Biochemist: The target is an MBL fold metallo-hydrolase: MKFKILNIDVQHYKPRNRTIGVIWLANDENIFIDSGLNQMTLRNTFDDIRELTPKEKKAIQEIIKDNLQIIEF

The starting antibody Fv is: VH: EVQLLESGGGLVQPGGSLRLSCAASGFTFSDYNMAWVRQAPGKGLEWVSLLSRDESKTYYADSVKGRFTISRDNSKNTLFLQMNRLRVEDTAVYFCVRVLRGGGTTYDLWGRGTLVTVSS VL: DIQMTQSPSTLSASVGDRVTMTCRASQTFVFFFAWYQQKPGKAPKLLIYQTNKLQSGIPSRFSGSGSGTEFTLTISSLQPDDVATYYCQQSFSGVTFGLGTKVEIK

Backbone model:
Amino acid sequence: MKFKILNIDVQHYKPRNRTIGVIWLANDENIFIDSGLNQMTLRNTFDDIRELTPKEKKAIQEIIKDNLQIIEF
Amino acid sequence: EVQLLESGGGLVQPGGSLRLSCAASGFTFSDYNMAWVRQAPGKGLEWVSLLSRDESKTYYADSVKGRFTISRDNSKNTLFLQMNRLRVEDTAVYFCVRVLRGGGTTYDLWGRGTLVTVSS
Amino acid sequence: DIQMTQSPSTLSASVGDRVTMTCRASQTFVFFFAWYQQKPGKAPKLLIYQTNKLQSGIPSRFSGSGSGTEFTLTISSLQPDDVATYYCQQSFSGVTFGLGTKVEIK
Repeated sequence: MKFKILNIDVQHYKPRNRTIGVIWLANDENIFIDSGLNQMTLRNTFDDIRELTPKEKKAIQEIIKDNLQIIEF
Repeated sequence: EVQLLESGGGLVQPGGSLRLSCAASGFTFSDYNMAWVRQAPGKGLEWVSLLSRDESKTYYADSVKGRFTISRDNSKNTLFLQMNRLRVEDTAVYFCVRVLRGGGTTYDLWGRGTLVTVSS
Repeated sequence: DIQMTQSPSTLSASVGDRVTMTCRASQTFVFFFAWYQQKPGKAPKLLIYQTNKLQSGIPSRFSGSGSGTEFTLTISSLQPDDVATYYCQQSFSGVTFGLGTKVEIK
């Protein structure tokens, strides 16, 4: 994986089974995640947006497993 | 001291041009994306433009696109805004702002602002 | 574009009161949200970034929360120095500010 991760702010909402959050990357990039919208997108501060590739999604999903904050309400 | 200082504001007629400058000091200017934000008298804040630290990318609000050009000189620690075909609705205090590293597009350092008045 | 509806437009409270102001977004997002304080004749100052992170040098009586479409700034114990106008900002898609909440001491 080619992403340099600075911080991970990803939450899972059990009642709606929804994962939403941001992985903060170097160079003012981020990965936005919303399972409810089936989104995992690479973004920058200039609104350049692309969907992650399947390989990238798989890698990010593994990282999320170890860093997920579970939210119950 | 970490600061941003804008200059070049003034009174101009509609259709005229004006060039704003922003001098940066106390930090490594070339490490930061920079932006302009404006505030019409008695009004709220409006984002104007964003420029990447390496000058490779620009982004403009629709209201100024095609009329304003953001630029920088990293060797002189200076940000610029070239404003052409000015309209009365461009009247505002213009703030030079530094983009917080790694935090999305938030502005952690603001200049004092320079007033641009467009009036016939 | 994402519209930010900020309320109330004016908030009047006593020193020591807990005060809360809100911004409502026209679409759902998280994290790309900030609060700024502006005193008359001054530039805005960043208070809260990434929804709930306190900027360096800002008193701990300020806090932010929210997700989805509703975001909140809270001042736990209002001080005279907090008289200002407060602006919310989204940066999820472009940049949009709310119209501001003016805080006054009654």

Structural biologist: All structures and binding effects here are computed, not measured.

Biochemist: Numbering each chain sequentially, with H: for heavy and L: for light, L:Val30 in CDR-L1 rests against the target's Ile20. What happens to affinity with L:Val30Pro?

Structural biologist: Predicted affinity rises, and this mutant becomes the current lead. Proline keeps the Ile20 contact, and L:Phe32 now meets the target's Phe32, though H:Asn33 loses a hydrogen bond to target Asp28. Proline may stiffen the loop in a useful shape.

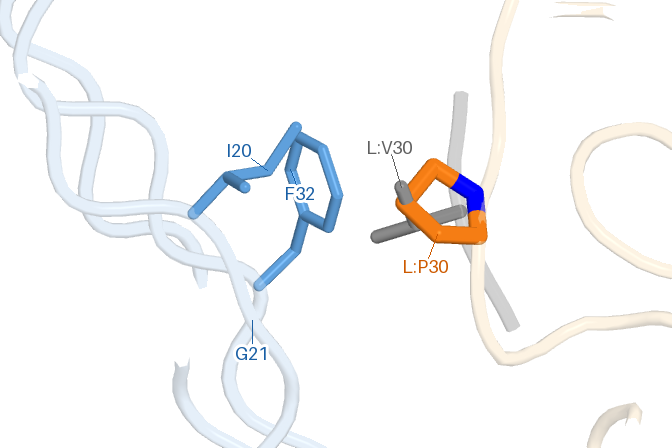
L:Val30Pro beside target Ile20, Gly21 and Phe32, with the old side chain gray, the new one orange and the target blue. Each close-up shows one of several predicted models, with close polar atoms joined by dashes; the description keeps to bonds found in a majority of the models.

Biochemist: In CDR-H2, H:Leu50 touches target Thr45 and Phe46, while H:Tyr59 lies against Phe46 and hydrogen-bonds to Asp47. Should I prioritize H:Leu50Glu/H:Tyr59Asp?

Structural biologist: No, predicted binding falls sharply, and no reliable complex emerges. Carboxylates are probably unwelcome beside a hydrophobic ring and an aspartate, though neither substitution is isolated.

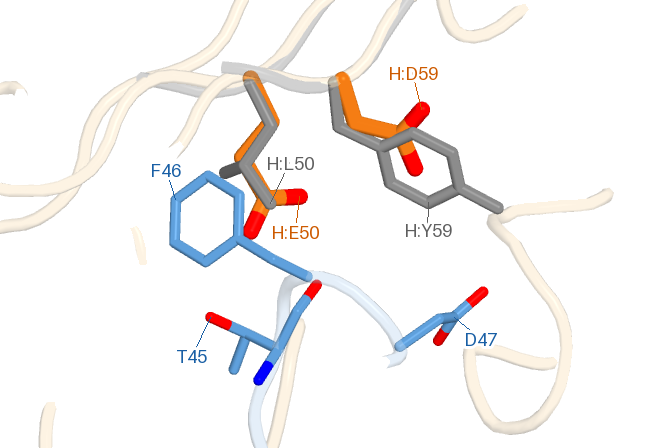
H:Leu50Glu/H:Tyr59Asp overlaid on the lead's pose, near target Thr45, Phe46 and Asp47.

Biochemist: For H:Tyr59Arg alone, replacing that same tyrosine, which way does binding move?

Structural biologist: Neither way appreciably in the predictions, so the lead stands. Arginine still touches target Phe46, hydrogen-bonds to its backbone and forms a salt bridge with Asp47. It seems to do the tyrosine's job by different chemistry.

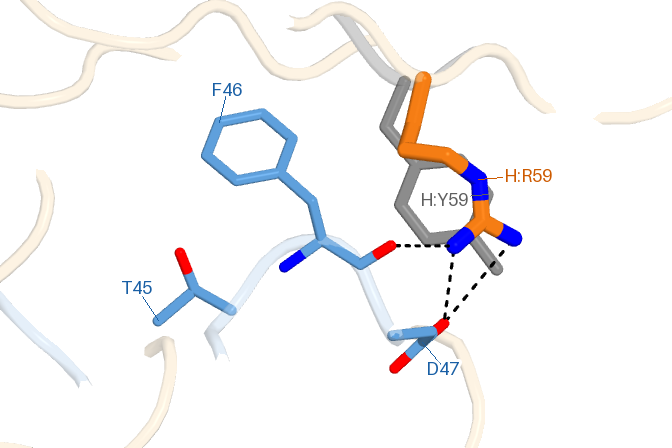
H:Tyr59Arg with target Thr45, Phe46 and Asp47.

Biochemist: L:Phe92 in CDR-L3 sits against target Phe32 and Arg43, and its backbone hydrogen-bonds to Arg43. What does L:Phe92Tyr do to affinity?

Structural biologist: Computed affinity falls. Tyrosine keeps those contacts, while L:Pro30 replaces L:Phe32 against the target's Phe32. The contacts offer no clear explanation; perhaps the site has little room beyond a phenyl ring.

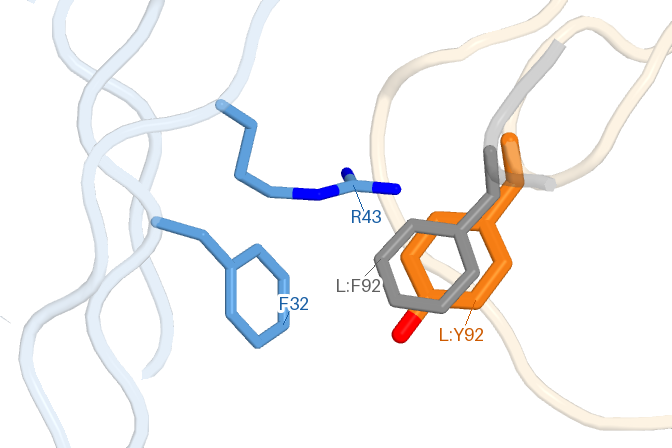
L:Phe92Tyr with target Phe32 and Arg43.

Biochemist: H:Lys57 in CDR-H2 touches target Phe46 and forms a salt bridge with Asp48. Is H:Lys57Arg worth prioritizing?

Structural biologist: Not particularly; predicted binding is about unchanged. Arginine gives up both contacts and only grazes target Asn44, suggesting that they contribute little.

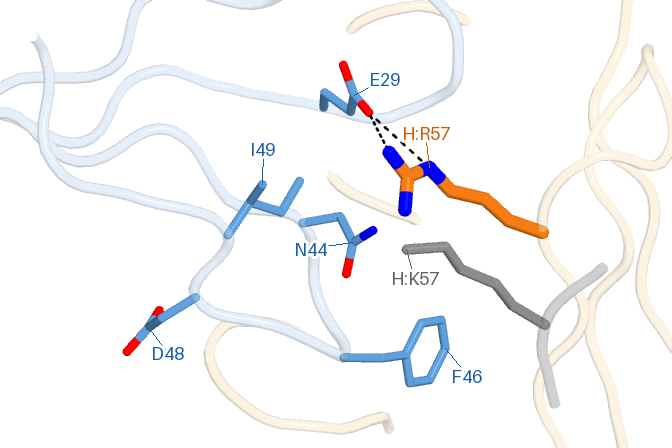
H:Lys57Arg near target Asn44, Phe46 and Asp48.

Biochemist: The backbone of H:Gly102 in CDR-H3 hydrogen-bonds to target Asp28, and L:Ser93 in CDR-L3 brushes Asp47. Which direction for H:Gly102Ala/L:Ser93Tyr?

Structural biologist: Steeply downward in the predictions, with no dependable binding arrangement. The heavy loop may need glycine's flexibility, or the tyrosine may be too bulky.

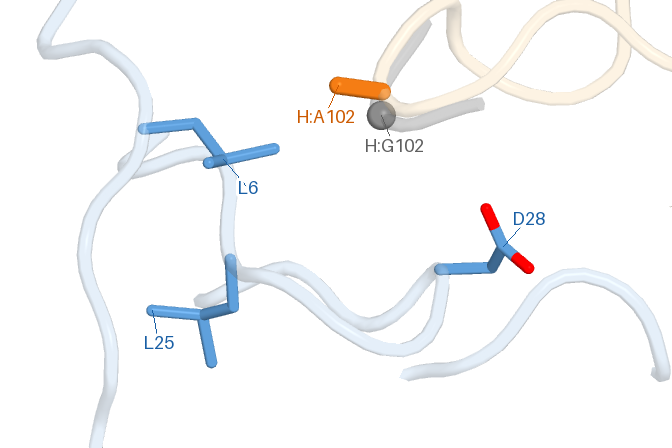
H:Gly102Ala overlaid on the lead's pose, near target Leu6, Leu25 and Asp28.

Biochemist: H:Gly103 in CDR-H3 just reaches target Trp24, and L:Thr51 in CDR-L2 has no consistent contact. How does affinity respond to H:Gly103Ser/L:Thr51Glu?

Structural biologist: Predicted affinity holds steady, so we keep the lead. Both positions remain peripheral, which probably explains the tolerance. L:Phe31 gains contact with target Trp24, while H:Arg101 loses its salt bridge to Asp28 and L:Phe32 leaves the target's Phe32.

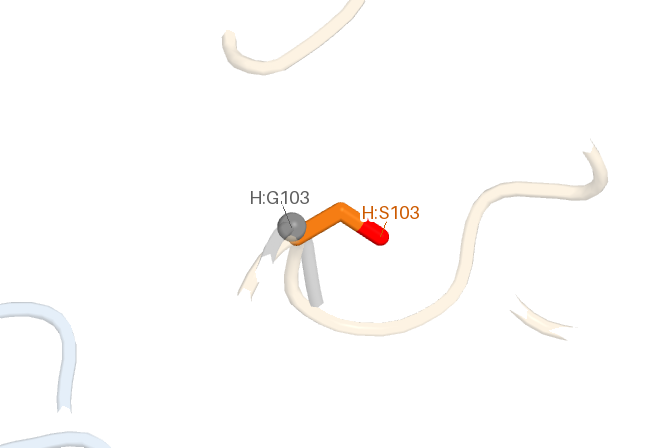
H:Gly103Ser, with no target residue close enough to draw.

Biochemist: H:Asn33 in CDR-H1 hydrogen-bonds to target Thr45 and touches Phe46; H:Tyr107 in CDR-H3 makes no lasting contact. Should I prioritize H:Asn33Arg/H:Tyr107Phe?

Structural biologist: Yes, predicted binding rises, and this becomes the current lead. H:Arg33 forms a salt bridge with target Asp28, while H:Phe107 stays off the interface. H:Trp47 now meets target Phe46, H:Arg53 hydrogen-bonds to the Ala26 backbone, and H:Thr105 to Thr45. H:Ser52 and H:Lys57 leave Phe46, and the Asp48 salt bridge goes. The new charge pair is a plausible cause, but the substitutions aren't tested separately.

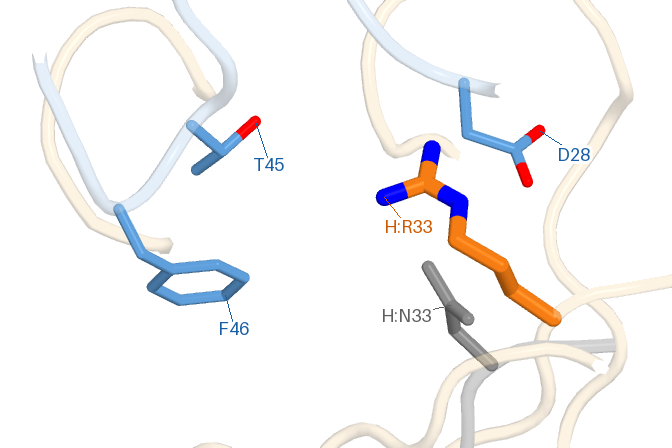
H:Asn33Arg with target Asp28, Thr45 and Phe46.

Biochemist: L:Phe31 in CDR-L1 covers target Asp9, Gln11, Ile20, Gly21 and Val22, and L:Ser93 now skims Thr45. Which way does L:Phe31Tyr/L:Ser93Ala send binding?

Structural biologist: Downward, by prediction. Tyrosine gains target Trp24 but loses Gln11 and Ile20, while alanine still skims Thr45. The hydroxyl may shift the ring across these strands, though the alanine could contribute too.

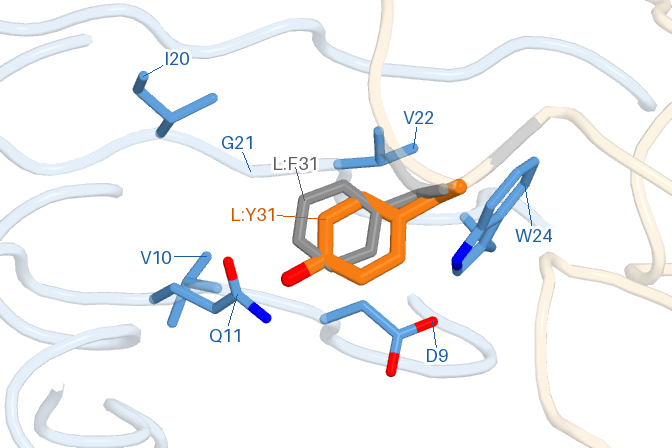
L:Phe31Tyr with target Asp9, Gln11, Ile20, Val22 and Trp24.

Biochemist: Neither L:Phe29 nor L:Phe33 in CDR-L1 consistently touches the target. What happens to affinity with L:Phe29Ile/L:Phe33Leu?

Structural biologist: Modelled affinity rises, making this the current lead. Neither new residue makes steady contact either, and L:Pro30 takes over from L:Phe32 against the target's Phe32. The contacts don't explain the gain; smaller side chains might seat the loop better.

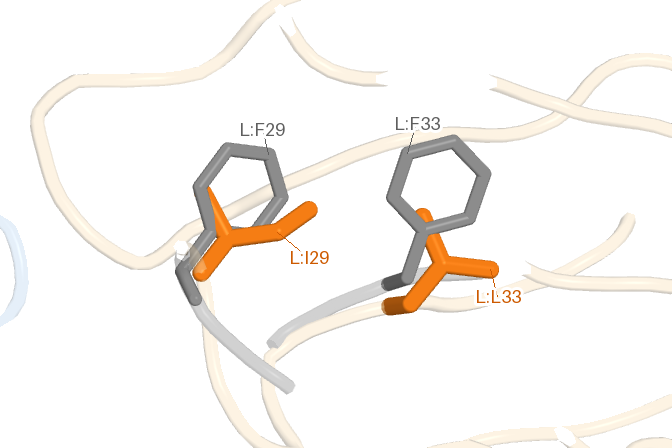
L:Phe29Ile/L:Phe33Leu, with no target residue near enough to show.

Biochemist: H:Arg33 pairs with target Asp28, and L:Phe31 now spans Asp9 to Gln11 and Ile20 to Val22. Does H:Arg33Tyr/L:Phe31Leu deserve priority?

Structural biologist: No, predicted binding falls. Tyrosine touches target Asn27 and Asp28 and hydrogen-bonds to the Asn27 backbone, but neither it nor H:Arg53 makes a salt bridge to Asp28. Leucine reaches only Asp9 and Val22. New polar contacts elsewhere apparently cannot offset the lost charge pairing and coverage.

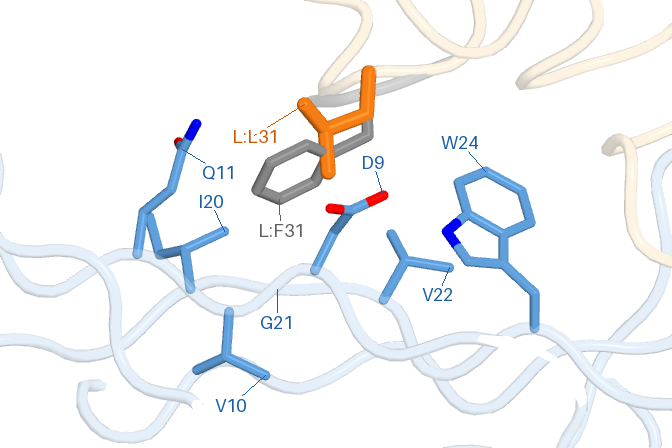
H:Arg33Tyr's companion substitution, L:Phe31Leu, with target Asp9, Gln11, Ile20 and Val22.

Biochemist: In CDR-H3, H:Gly102 now lightly touches target Leu6, Trp24, Leu25 and Asp28, and H:Gly104 brushes Trp24 and Thr45. Which direction for H:Gly102Asp/H:Gly104Thr?

Structural biologist: Downward; computed binding deteriorates. Aspartate only grazes target Trp24, and threonine settles against it. L:Phe31 loses target Ile20 and L:Phe32 loses Asn30, so the added side chains may nudge the neighboring light-chain loop out of place.

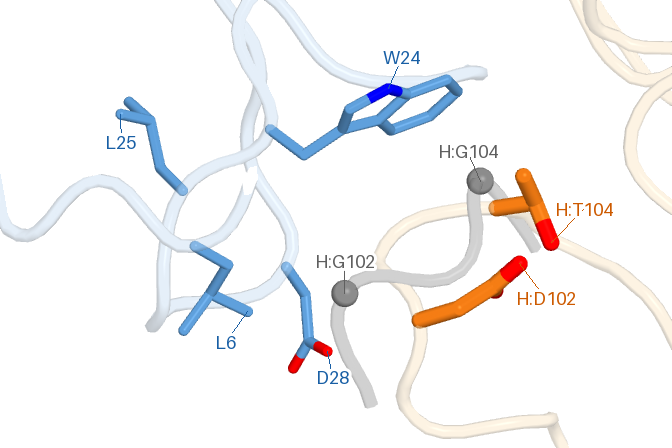
H:Gly102Asp/H:Gly104Thr with target Leu6, Trp24, Leu25 and Asp28.

Biochemist: H:Arg53 in CDR-H2 bonds to the target's Ala26 backbone and pairs with Asp28, while L:Phe31 lies across the strands. What does H:Arg53Leu/L:Phe31Met do to affinity?

Structural biologist: Predicted affinity drops sharply. Leucine makes no steady contact, and methionine retains only target Asp9. L:Lys53 also loses its salt bridge to Asp9, and L:Ser91 its hydrogen bond to Thr45. Weakening both chains' anchors together probably accounts for the size of the drop.

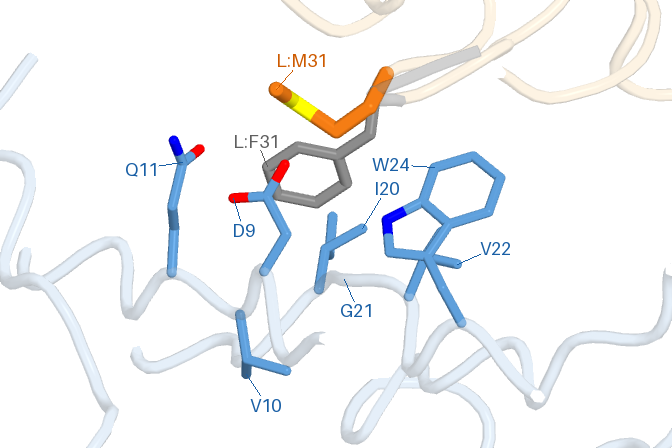
L:Phe31Met with target Asp9, Gln11, Ile20 and Val22.

Biochemist: In the lead, L:Lys53 in CDR-L2 pairs with target Asp9, and the backbone of L:Ser91 in CDR-L3 hydrogen-bonds to Thr45. Should I prioritize L:Lys53Glu/L:Ser91Lys?

Structural biologist: No, predicted binding falls steeply, and the complex cannot be placed with confidence. Glutamate would be expected to repel target Asp9, and lysine may crowd the serine's site. Either could be responsible.

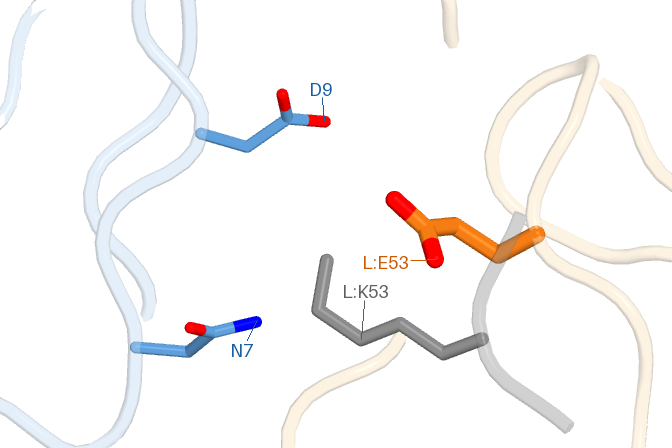
L:Lys53Glu near target Asn7 and Asp9.

Biochemist: With H:Arg53 holding target Ala26 and Asp28, and L:Phe92 against target Phe32 and Arg43, which way does H:Arg53Trp/L:Phe92Trp move binding?

Structural biologist: Downward in the predictions. H:Trp53 lies against target Asn27 and Asp28, without arginine's salt bridge or hydrogen bond. L:Trp92 keeps the phenylalanine's contacts, but L:Pro30 loses target Ile20. Extra aromatic surface seems a poor trade for the charge, and the larger ring at L:92 may also cost something.

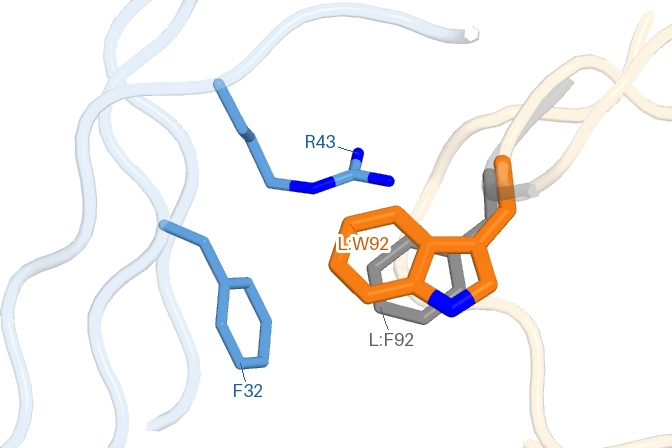
L:Phe92Trp with target Phe32 and Arg43.

Biochemist: H:Leu50 now rests on target Phe46, and L:Val95 in CDR-L3 brushes Thr45 and Phe46. What happens to affinity with H:Leu50Met/L:Val95His?

Structural biologist: Computed affinity falls sharply. Methionine touches target Thr45 and Phe46, while histidine only grazes Thr45. H:Arg33 and H:Ser52 gain contacts there, but H:Trp47 leaves Phe46, and the hydrogen bonds from H:Tyr59 to Asp47 and H:Thr105 to Thr45 disappear. The pair probably distorts the pocket around Phe46.

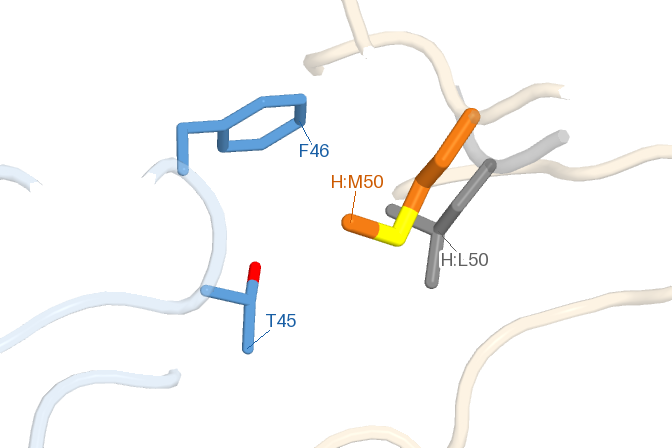
H:Leu50Met with target Thr45 and Phe46.

Biochemist: H:Gly102 sits lightly by target Leu6, Trp24, Leu25 and Asp28, and L:Phe32 in CDR-L1 lies against Val22, Trp24 and Asn30. Is H:Gly102Asp/L:Phe32Asp one to prioritize?

Structural biologist: No, predicted binding falls a long way. H:Asp102 touches target Leu6 but sits near the like-charged Asp28. L:Asp32 keeps only Trp24, and L:Phe31 loses Ile20 and Val22. Repulsion and lost hydrophobic packing likely compound each other.

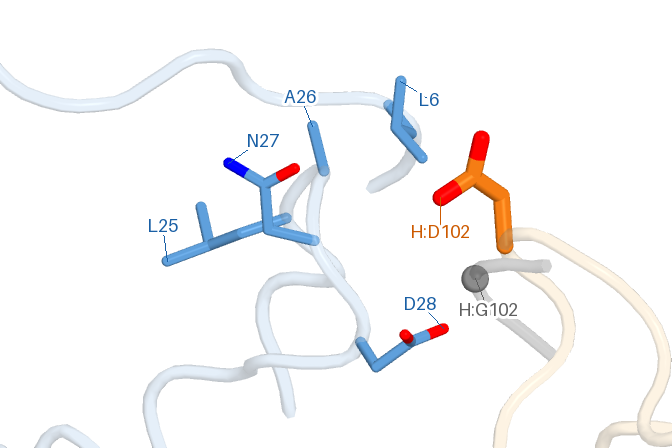
H:Gly102Asp with target Leu6, Leu25 and Asp28.

Biochemist: Which design comes out best overall?

Structural biologist: The one carrying H:Asn33Arg/H:Tyr107Phe and L:Phe29Ile/L:Val30Pro/L:Phe33Leu. It is predicted to bind far better than the start, with moderate confidence in the modelled interface: VH: EVQLLESGGGLVQPGGSLRLSCAASGFTFSDYRMAWVRQAPGKGLEWVSLLSRDESKTYYADSVKGRFTISRDNSKNTLFLQMNRLRVEDTAVYFCVRVLRGGGTTFDLWGRGTLVTVSS VL: DIQMTQSPSTLSASVGDRVTMTCRASQTIPFFLAWYQQKPGKAPKLLIYQTNKLQSGIPSRFSGSGSGTEFTLTISSLQPDDVATYYCQQSFSGVTFGLGTKVEIK

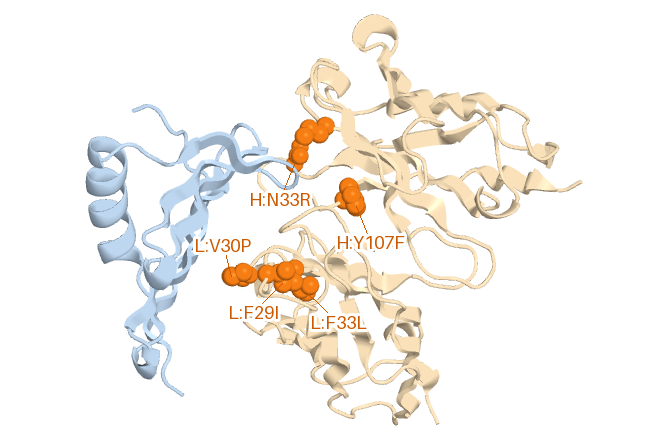
The final complex, with the target pale blue, the binder pale orange and the side chains that differ from the start as orange spheres.

Biochemist: What does this target want from a binder?

Structural biologist: The predictions favor positive charge facing its aspartates: H:Arg33 and H:Arg53 at Asp28, and L:Lys53 at Asp9. They favor phenylalanines at L:31, L:32 and L:92 over the target's strands, with proline at L:30 and the aliphatic L:Ile29 and L:Leu33 alongside. The target's Phe46 sits against H:Trp47, H:Leu50 and H:Tyr59, where arginine also served in an earlier lead. H:Thr105 and the CDR-L3 backbone hydrogen-bond to target Thr45.

The predictions argue against acidic side chains near the target's aspartates or hydrophobic patches, against replacing those three phenylalanines even with similar residues, and against adding a side chain at H:Gly102. Most of that evidence comes from paired substitutions, so the preference at any single position remains an inference.